# Reading the interface between a minibinder and an NHR domain-containing protein

The target, an NHR domain-containing protein from Strongyloidea (possibly a single domain of it): MRNIATRSGSEYTQGYVFTERPIRNNEKIVIEVVGVQQLYKGGLAFGVTCCDPSTLRATDLPDDSSDLIEMPQYWVGIKDIALQPRVNTVLSFWITDSGEVKFEKDHGFPRTVLHVDNSLPLYMYFDLYGSTQAIKMRGKCFNFGTLLETF

The starting design, a 93-residue minibinder: QKTEEEAVEELEKVLEPVSEEANEEFDKLIKKGMDLDEIQDKVGNKYFNKAKSAAREFRENNPGFAVFFKMQIVPDDDSGEYKLKMDFIIKPQ

Structure prediction before any mutation:
């Protein structure tokens, strides 16, 4: 039962956080950046996986989430989608019936950022890095689940 | 009857022409200087749908296997630019 995910205080620690359950088609996942460190540039990486995160350990994940691209179970989002977010930045994601992952930042226009195979249960994940320290799941019916940190 | 290795080989043969055509289109659009977001929309929609159709046909002909496929723009370490990567997982069911 967690609507806020916080990375440890180290700026060099990657923080992987996964949704608590598979995403339903067209279900809008809305997150808000609620914590940043002032001293470093940073970002928020995101992606989609067909792995059940409750089966994962930190040693199963690379130190840098960009390396997940080599694993067929992961779809890795484009990193500049959430570079240098500020507190109260709102990011929205959903997966359409056809497997398009849509993304919307604040008041921007939705765009397709990934094409995924939605024939299996899919979880969304986020990797908090650099100045990005904490994100909040908005809404009452959906929380973050597994949280893993790599050093 | 069919082994996992045989199923993988069959699916690779089905997806190879889709992958080759997609990469040719991707390379052409990259050379034209098209923005990656626009390439994702154009190439992704066309070839993702072709790959989905091939995967659906494969599943119908091979009901003992679950298939998941991925098509994504990834960094290319060799060129320092981007490439289109297509992968899949096959699992017995």
């Amino acid at each position: 039962m967690r609507n806020i995910a916080t990375r440890s205080g180290s700026e060099y620690t990657q923080g992987y956080v996964f949704t608590e359950r598979p995403i339903r088609n067209n279900e809008k996942i809305v997150i808000e950046v609620v914590g940043v460190q002032q001293l470093y540039k940073g970002g928020l990486a995101f992606g989609v996986t067909c792995c059940d995160p409750s089966t994962l350990r930190a040693t199963d994940l690379p130190d840098d989430s960009s390396d997940l691209i080599e694993m067929p179970q992961y779809w890795v989002g484009i990193k500049d989608i959430a570079l240098q977010p500020r507190v109260n930045t709102v990011l929205s994601f959903w997966i359409t019936d056809s497997g398009e992952v849509k993304f919307e930042k604040d008041h921007g226009f939705p765009r397709t950022v990934l094409h995924v195979d939605n024939s299996l249960p899919l979880y969304m994940y986020f990797d908090l890095y650099g100045s990005t320290q904490a994100i909040k799941m908005r809404g009452k019916c959906f929380n973050f689940g597994t949280l893993l940190e790599t050093f | 009857q069919k082994t996992e290795e045989e199923a993988v080989e069959e699916l690779e043969k089905v997806l190879e022409p889709v992958s080759e055509e997609a990469n040719e289109e991707f390379d052409k659009l990259i050379k034209k200087g098209m923005d990656l977001d626009e390439i994702q929309d154009k190439v992704g929609n066309k070839y993702f749908n072709k790959a989905k159709s091939a995967a659906r046909e494969f599943r119908e002909n091979n009901p003992g296997f679950a298939v998941f496929f991925k098509m994504q723009i990834v960094p290319d370490d060799d060129s320092g630019e981007y490439k289109l990567k297509m992968d899949f997982i096959i699992k017995p069911q």

The site spans mainly two stretches of the target, Ile69 to Val76 and Arg111 to Leu120. The binder's helix 2 lies against the latter, its strand 2 meets the former, and its strand 1 contacts both. Nobody has measured binding here; every structure and outcome is a computed prediction.

Each variant mutates the working design, meaning the best binder so far.

## 1. Phe68Ala

Phe68, on binder strand 1, rests against target Leu120. Which way does predicted affinity move with Phe68Ala?

Result: Upward. Ala68 nestles against target Trp75, Asp117 and Leu120, and binder Val67 gains a backbone hydrogen bond to target Ser119. Removing the ring probably lets the strand settle closer. The mutation is kept.

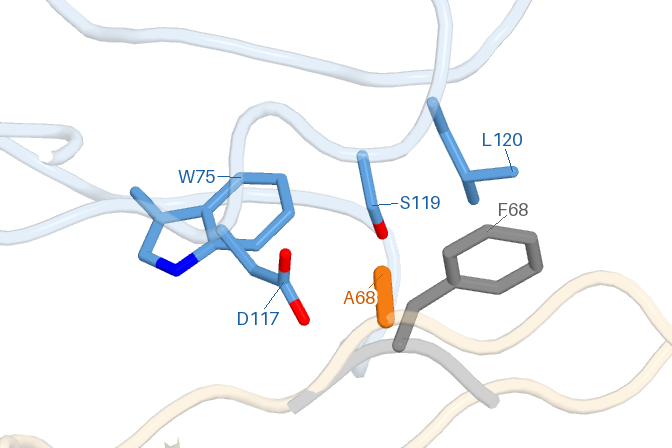
Phe68Ala, with the old side chain gray, the new one orange, and target Trp75, Asp117, Ser119 and Leu120 blue. These views use one predicted model apiece and draw its polar contacts as dashes; a bond that most other predictions lack is treated as absent in the text.

## 2. Phe88Tyr

Phe88, on strand 2, only grazes target Pro72. Is Phe88Tyr a gain, a loss or neutral for predicted binding?

Result: Neutral. Tyrosine stays just as peripheral, so its hydroxyl seems to add nothing. Binder Asn45 loses its hydrogen bond to target His115, and binder Phe69 its packing against target Asp117, at no evident cost. Phe88 stays.

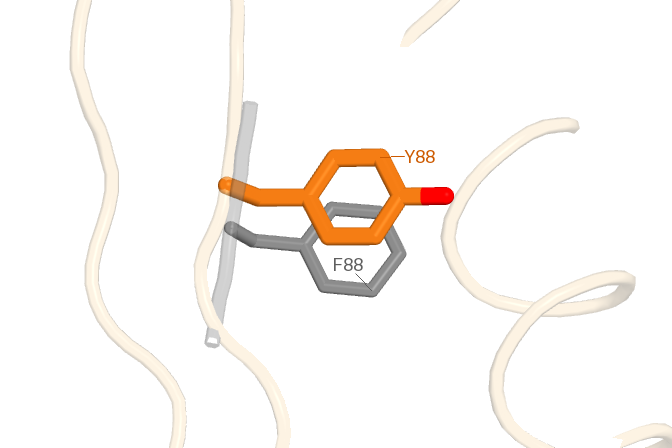
Phe88Tyr, with no target residue near enough to draw.

## 3. Phe88Met

Suppose the same phenylalanine, at the fringe of target Pro72, becomes a flexible methionine. Would the modelled binder lose grip?

Result: No, its predicted grip stays about the same. Met88 still only skims Pro72. Binder Ile89 picks up target Cys50 and Trp75, while binder Phe69 stops packing against target Asp117. Position 88 appears to matter little, and the working design is unchanged.

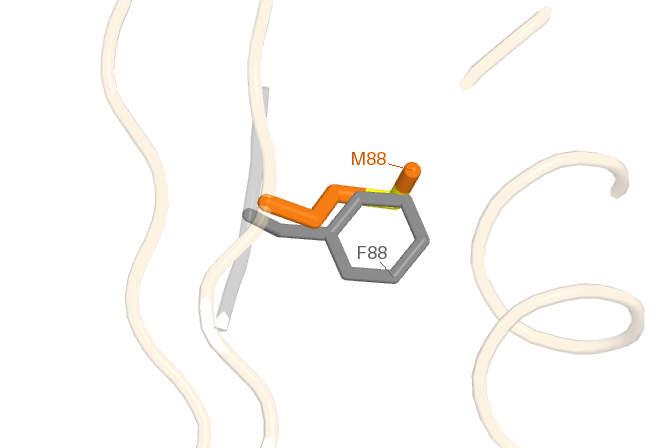
Phe88Met, with no target residue within drawing range.

## 4. Lys70Glu and Gln72Met

On strand 1, Lys70 hydrogen-bonds to the target backbone at Ile69, Met71 and Tyr74, and Gln72 does so at Val76. Both lean on target Trp75, and Gln72 also on Ile69. What is the verdict on Lys70Glu with Gln72Met?

Result: Unfavourable, with far weaker predicted binding. The binder cannot be placed reliably, and the pair is dropped. Neither new side chain can donate hydrogen bonds to backbone carbonyls, a plausible cause, though the individual effects are unresolved.

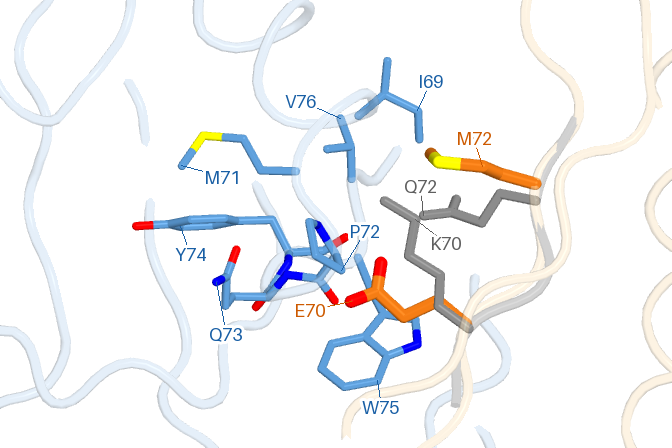
Lys70Glu and Gln72Met laid onto the earlier pose, beside target Ile69, Met71, Tyr74, Trp75 and Val76.

## 5. Gln40Ser

In the working design, Gln40 on helix 2 just brushes target Val113. Should we expect Gln40Ser to improve, impair or maintain binding?

Result: It improves predicted binding, and the mutation is kept. Ser40 makes only a glancing contact with target His115, so the contacts do not explain the gain.

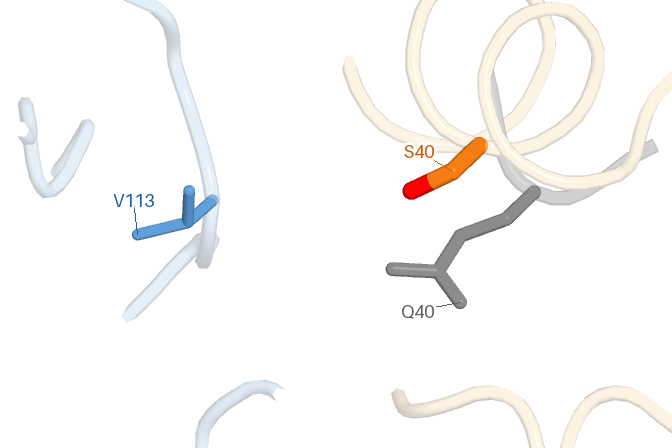
Gln40Ser beside target Val113.

## 6. Phe48Ser, Val67Leu and Asp87Val

Phe48 on helix 2 covers target His115 and Val116. Val67 on strand 1 bonds through its backbone to target Ser119, and Asp87 on strand 2 sits against target Pro72. Where does predicted affinity go when all three change?

Result: Sharply downward. No dependable binding arrangement emerges, and the variant is discarded. Trading an aromatic packing surface for a small polar serine is a reasonable suspect, but the other mutations may contribute.

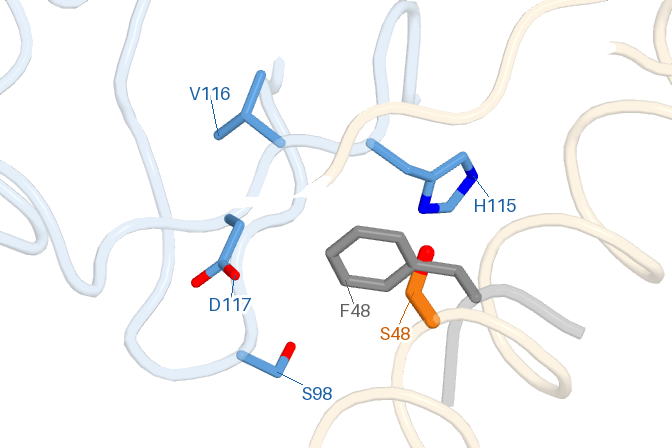
Phe48Ser with target Ser98, His115, Val116 and Asp117.

## 7. Arg59Lys

Arg59, on helix 2, forms a salt bridge with target Asp117 and a hydrogen bond to target Ser119. Lysine keeps the positive charge. Would you label Arg59Lys a predicted gain, loss or neutral change?

Result: A large predicted loss. Lys59 finds no lasting partner, and nearby contacts rearrange, with binder Lys52 releasing the backbone of target Ser98. Charge alone seems insufficient; arginine's reach and hydrogen-bonding geometry probably matter. Arg59 stays.

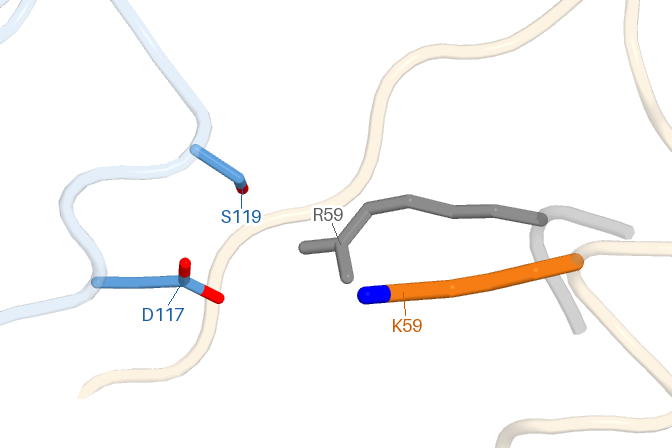
Arg59Lys with target Asp117 and Ser119.

## 8. Asn45Ala and Phe69Ala

Asn45, on helix 2, lightly touches target Glu100 and His115. Phe69, on strand 1, meets target Asp117 through both packing and a backbone hydrogen bond. With alanine at both positions, would the modelled binder lose grip?

Result: No, its predicted grip tightens, and both mutations are kept. Ala45 makes no consistent contact, while Ala69 retains the backbone bond. Binder Asp37 regains its starting salt bridge to target Arg111, binder Asp41 hydrogen-bonds to target His115, and binder Lys52 settles against Asp117.

In exchange, the binder gives up the Arg59 salt bridge, the Val67 bond to target Ser119 and the Lys70 bond to target Ile69. Smaller side chains may allow a better overall seating, though neither mutation can claim the credit alone.

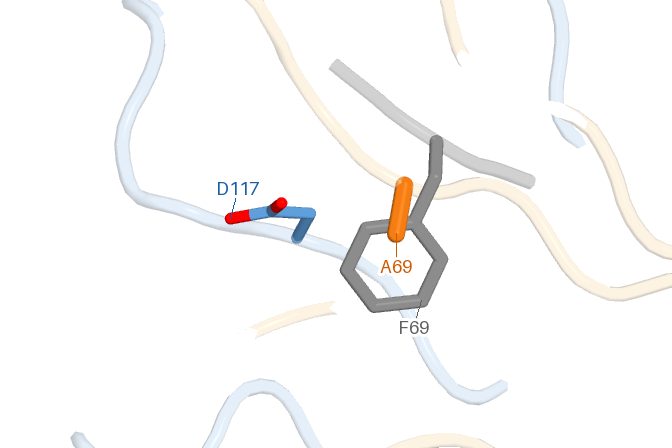
Phe69Ala beside target Asp117.

## 9. Asp37Glu, Gly44Ala and Lys91Leu

Asp37, on helix 2, pairs with target Arg111. Gly44 on that helix and Lys91 on strand 2 have no regular target partner. What is the verdict on these three mutations together?

Result: Favourable, as predicted binding improves. Glu37 keeps the salt bridge, Ala44 presses against target His115, and Leu91 grazes target Gln73, while binder Gln72 leaves target Trp75. Alanine may fill a small gap and steady the helix, but its effect is not isolated. All three join the working design.

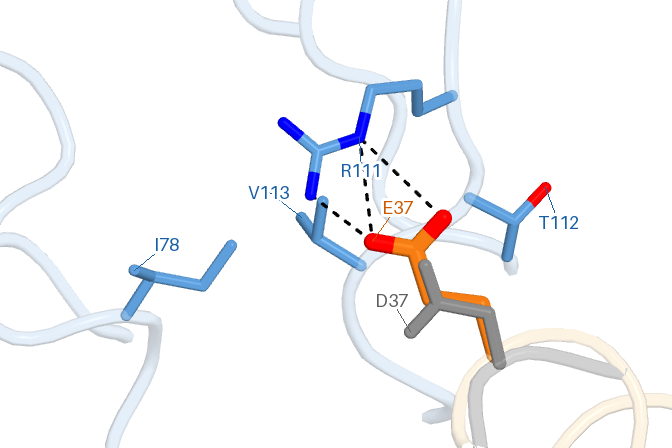
Asp37Glu with target Ile78, Arg111, Thr112 and Val113.

## 10. Met71Val and Gln72Arg

On strand 1, binder Met71 lies against target His115, while Gln72 contacts target Ile69 and bonds to the backbone of target Val76. Is this pair of mutations expected to improve, impair or maintain binding?

Result: It greatly impairs predicted binding. The binder's placement becomes uncertain, and the pair is dropped. Valine may fall short of His115, arginine may be too long for glutamine's backbone bond, or both.

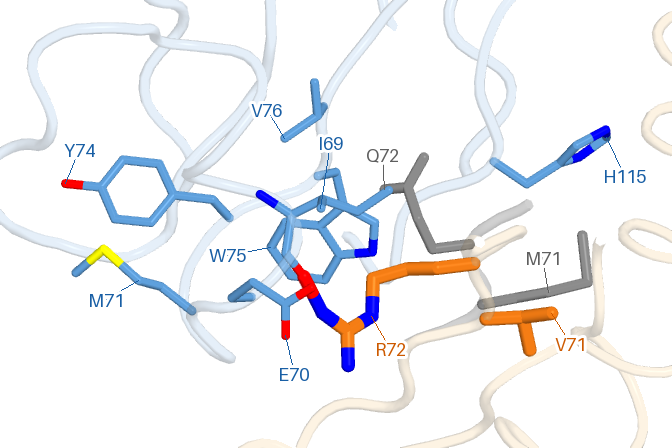
Gln72Arg and Met71Val, with target residues including Ile69, Trp75, Val76 and His115.

## 11. Ala69Arg

Ala69, on strand 1, holds target Asp117 through a backbone hydrogen bond. In which direction does predicted affinity move with a positively charged arginine here?

Result: Steeply downward. Arg69 keeps that bond, adds packing and a salt bridge with Asp117, and gains a backbone bond to target Trp75. Yet binder Lys52 loses target Ser98 and Asp117, and binder Arg59 loses target Ser119. The bulky newcomer probably displaces helix 2 contacts worth more than its own. Ala69 stays.

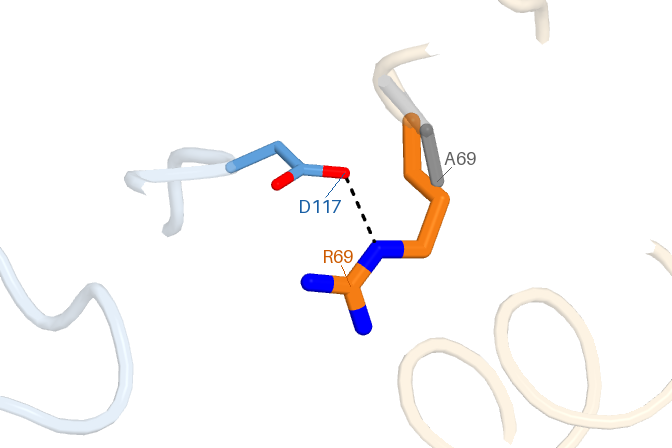
Ala69Arg beside target Asp117.

## 12. Glu37Phe, Ala68Arg and Ala69Gln

Glu37, on helix 2, bridges to target Arg111. On strand 1, Ala68 sits against target Asp117 and Leu120, and the Ala69 backbone bonds to Asp117. Is this triple variant a gain, a loss or neutral?

Result: A large loss in predicted binding, with no trustworthy placement. Phenylalanine cannot form the salt bridge, and long side chains at 68 and 69 may crowd the strand away. Any of these could be responsible, and none is kept.

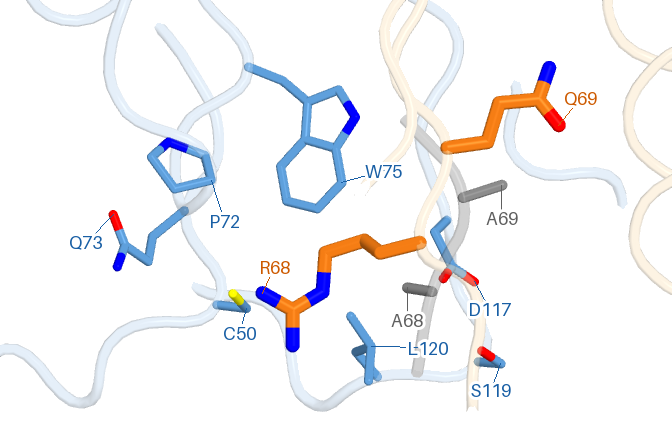
Ala68Arg and Ala69Gln, with target residues including Trp75, Asp117, Ser119 and Leu120.

## 13. Ile39Ala

Ile39, on helix 2, has no persistent contact with the target. Would Ile39Ala loosen the modelled grip?

Result: No, the predicted grip is about the same. Ala39 does not engage the target either, suggesting that this position lies outside the interface. The working design keeps Ile39.

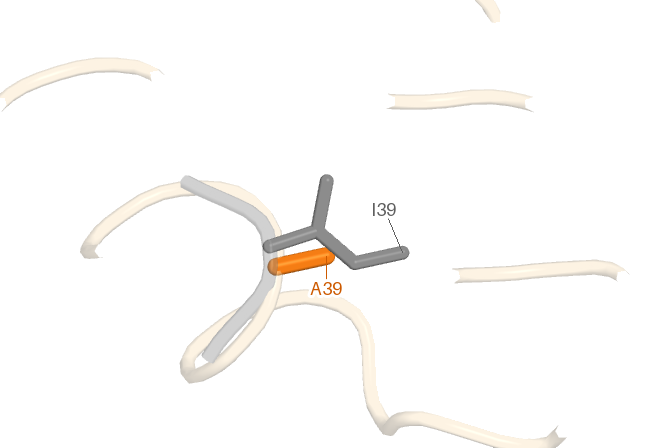
Ile39Ala, with no target residue close enough to show.

## 14. Ala44Leu and Lys52Asn

On helix 2, Ala44 abuts target His115, while Lys52 bonds to the backbone of target Ser98 and lies along target Asp117. What is the verdict on lengthening one and shortening the other?

Result: Unfavourable, with much weaker predicted binding and no convincing docked position. Leucine may overfill the space beside His115, and asparagine may not reach Ser98. The two effects cannot be separated, and both mutations are dropped.

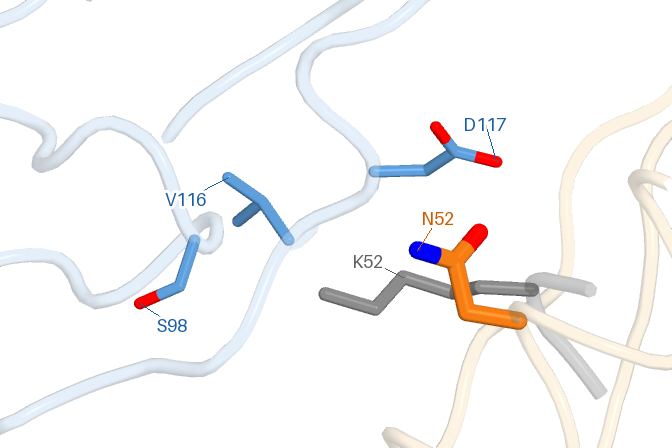
Lys52Asn with target Ser98, Val116 and Asp117.

## 15. Ala66Lys

Ala66, on strand 1, only skims target Leu120. Would you estimate that Ala66Lys improves, impairs or maintains binding?

Result: It roughly maintains predicted binding. Lys66 is equally marginal, although binder Leu91 now rests on Leu120. There is probably room for a long side chain at this edge. The mutation is not carried forward.

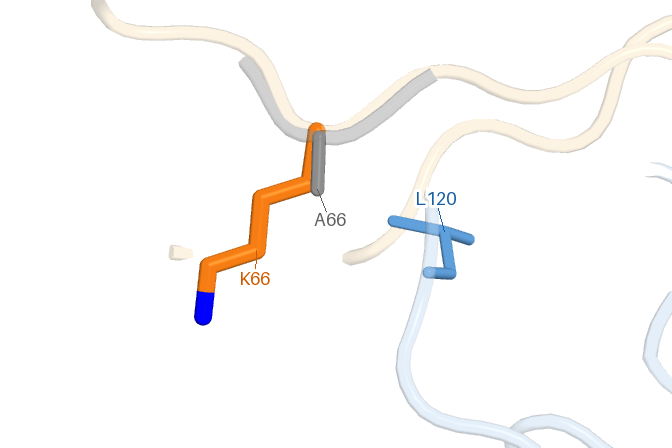
Ala66Lys beside target Leu120.

## 16. Phe48Leu, Ile89Phe and Leu91Trp

Phe48, on helix 2, covers target His115 and Val116. On strand 2, Ile89 fits among target Cys50, Pro72, Gln73 and Trp75, and Leu91 brushes Gln73. Which way do these hydrophobic exchanges move predicted affinity?

Result: Far downward. Leu48 keeps only His115, Phe89 keeps only Pro72, and Trp91 lands on target Leu120. Binder Lys52 gains a bond to the Val116 backbone, but binder Met71 loses His115 and binder Gln72 loses its bond to target Val76. Shape seems to matter beyond hydrophobicity, though no single mutation can be blamed. The variant is discarded.

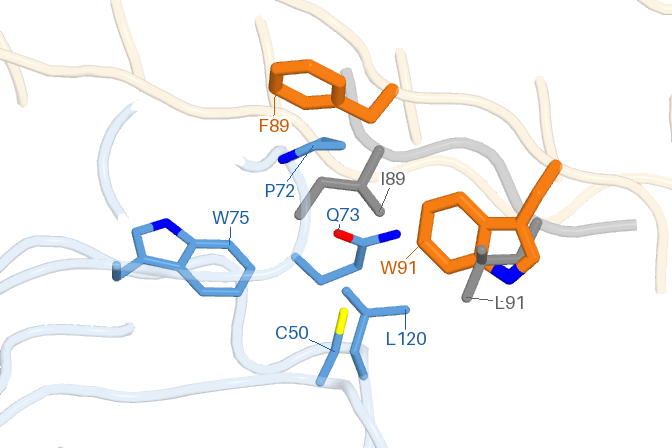
Ile89Phe and Leu91Trp with target Cys50, Pro72, Gln73, Trp75 and Leu120.

## The final design

Variant 9 is the best overall and is predicted to bind far better than the start, with a confidently modelled interface. It carries Asp37Glu, Gln40Ser, Gly44Ala, Asn45Ala, Phe68Ala, Phe69Ala and Lys91Leu.

Its sequence: QKTEEEAVEELEKVLEPVSEEANEEFDKLIKKGMDLEEISDKVAAKYFNKAKSAAREFRENNPGFAVAAKMQIVPDDDSGEYKLKMDFIILPQ

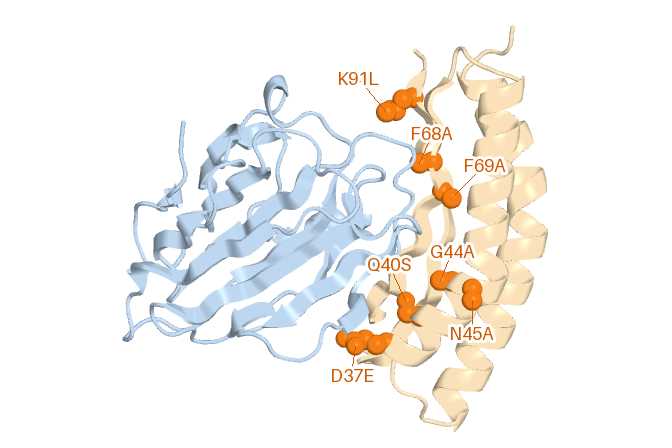
The final complex, with the target pale blue, the binder pale orange, and side chains that differ from the start as orange spheres.

## What does this target want from a binder?

On helix 2, the predictions favour an acidic residue at 37 facing target Arg111, with Asp41, a small Ala44 and an aromatic Phe48 gathered around target His115. Long hydrogen-bond donors, Lys52 and Arg59, reach target Ser98 and Ser119 respectively. Serine is preferred to glutamine at 40, for unclear reasons.

On the strands, they favour alanines at 68 and 69 beside target Asp117, and the donors Lys70 and Gln72 facing exposed target backbone. Binder Met71, Val74 and Ile89 supply hydrophobic packing against target His115, Ile69 and the Trp75 patch respectively. The mutations tried at binder positions 39, 66 and 88 make little difference.

The clearest things to avoid are lysine at 59 and arginine at 69. Variants with several mutations also suggest avoiding bulk at 44, 68 and 89, smaller residues at 48 and 52, and replacements at 70 and 72. In these predictions, a close overall fit appears to be worth more than an added local contact.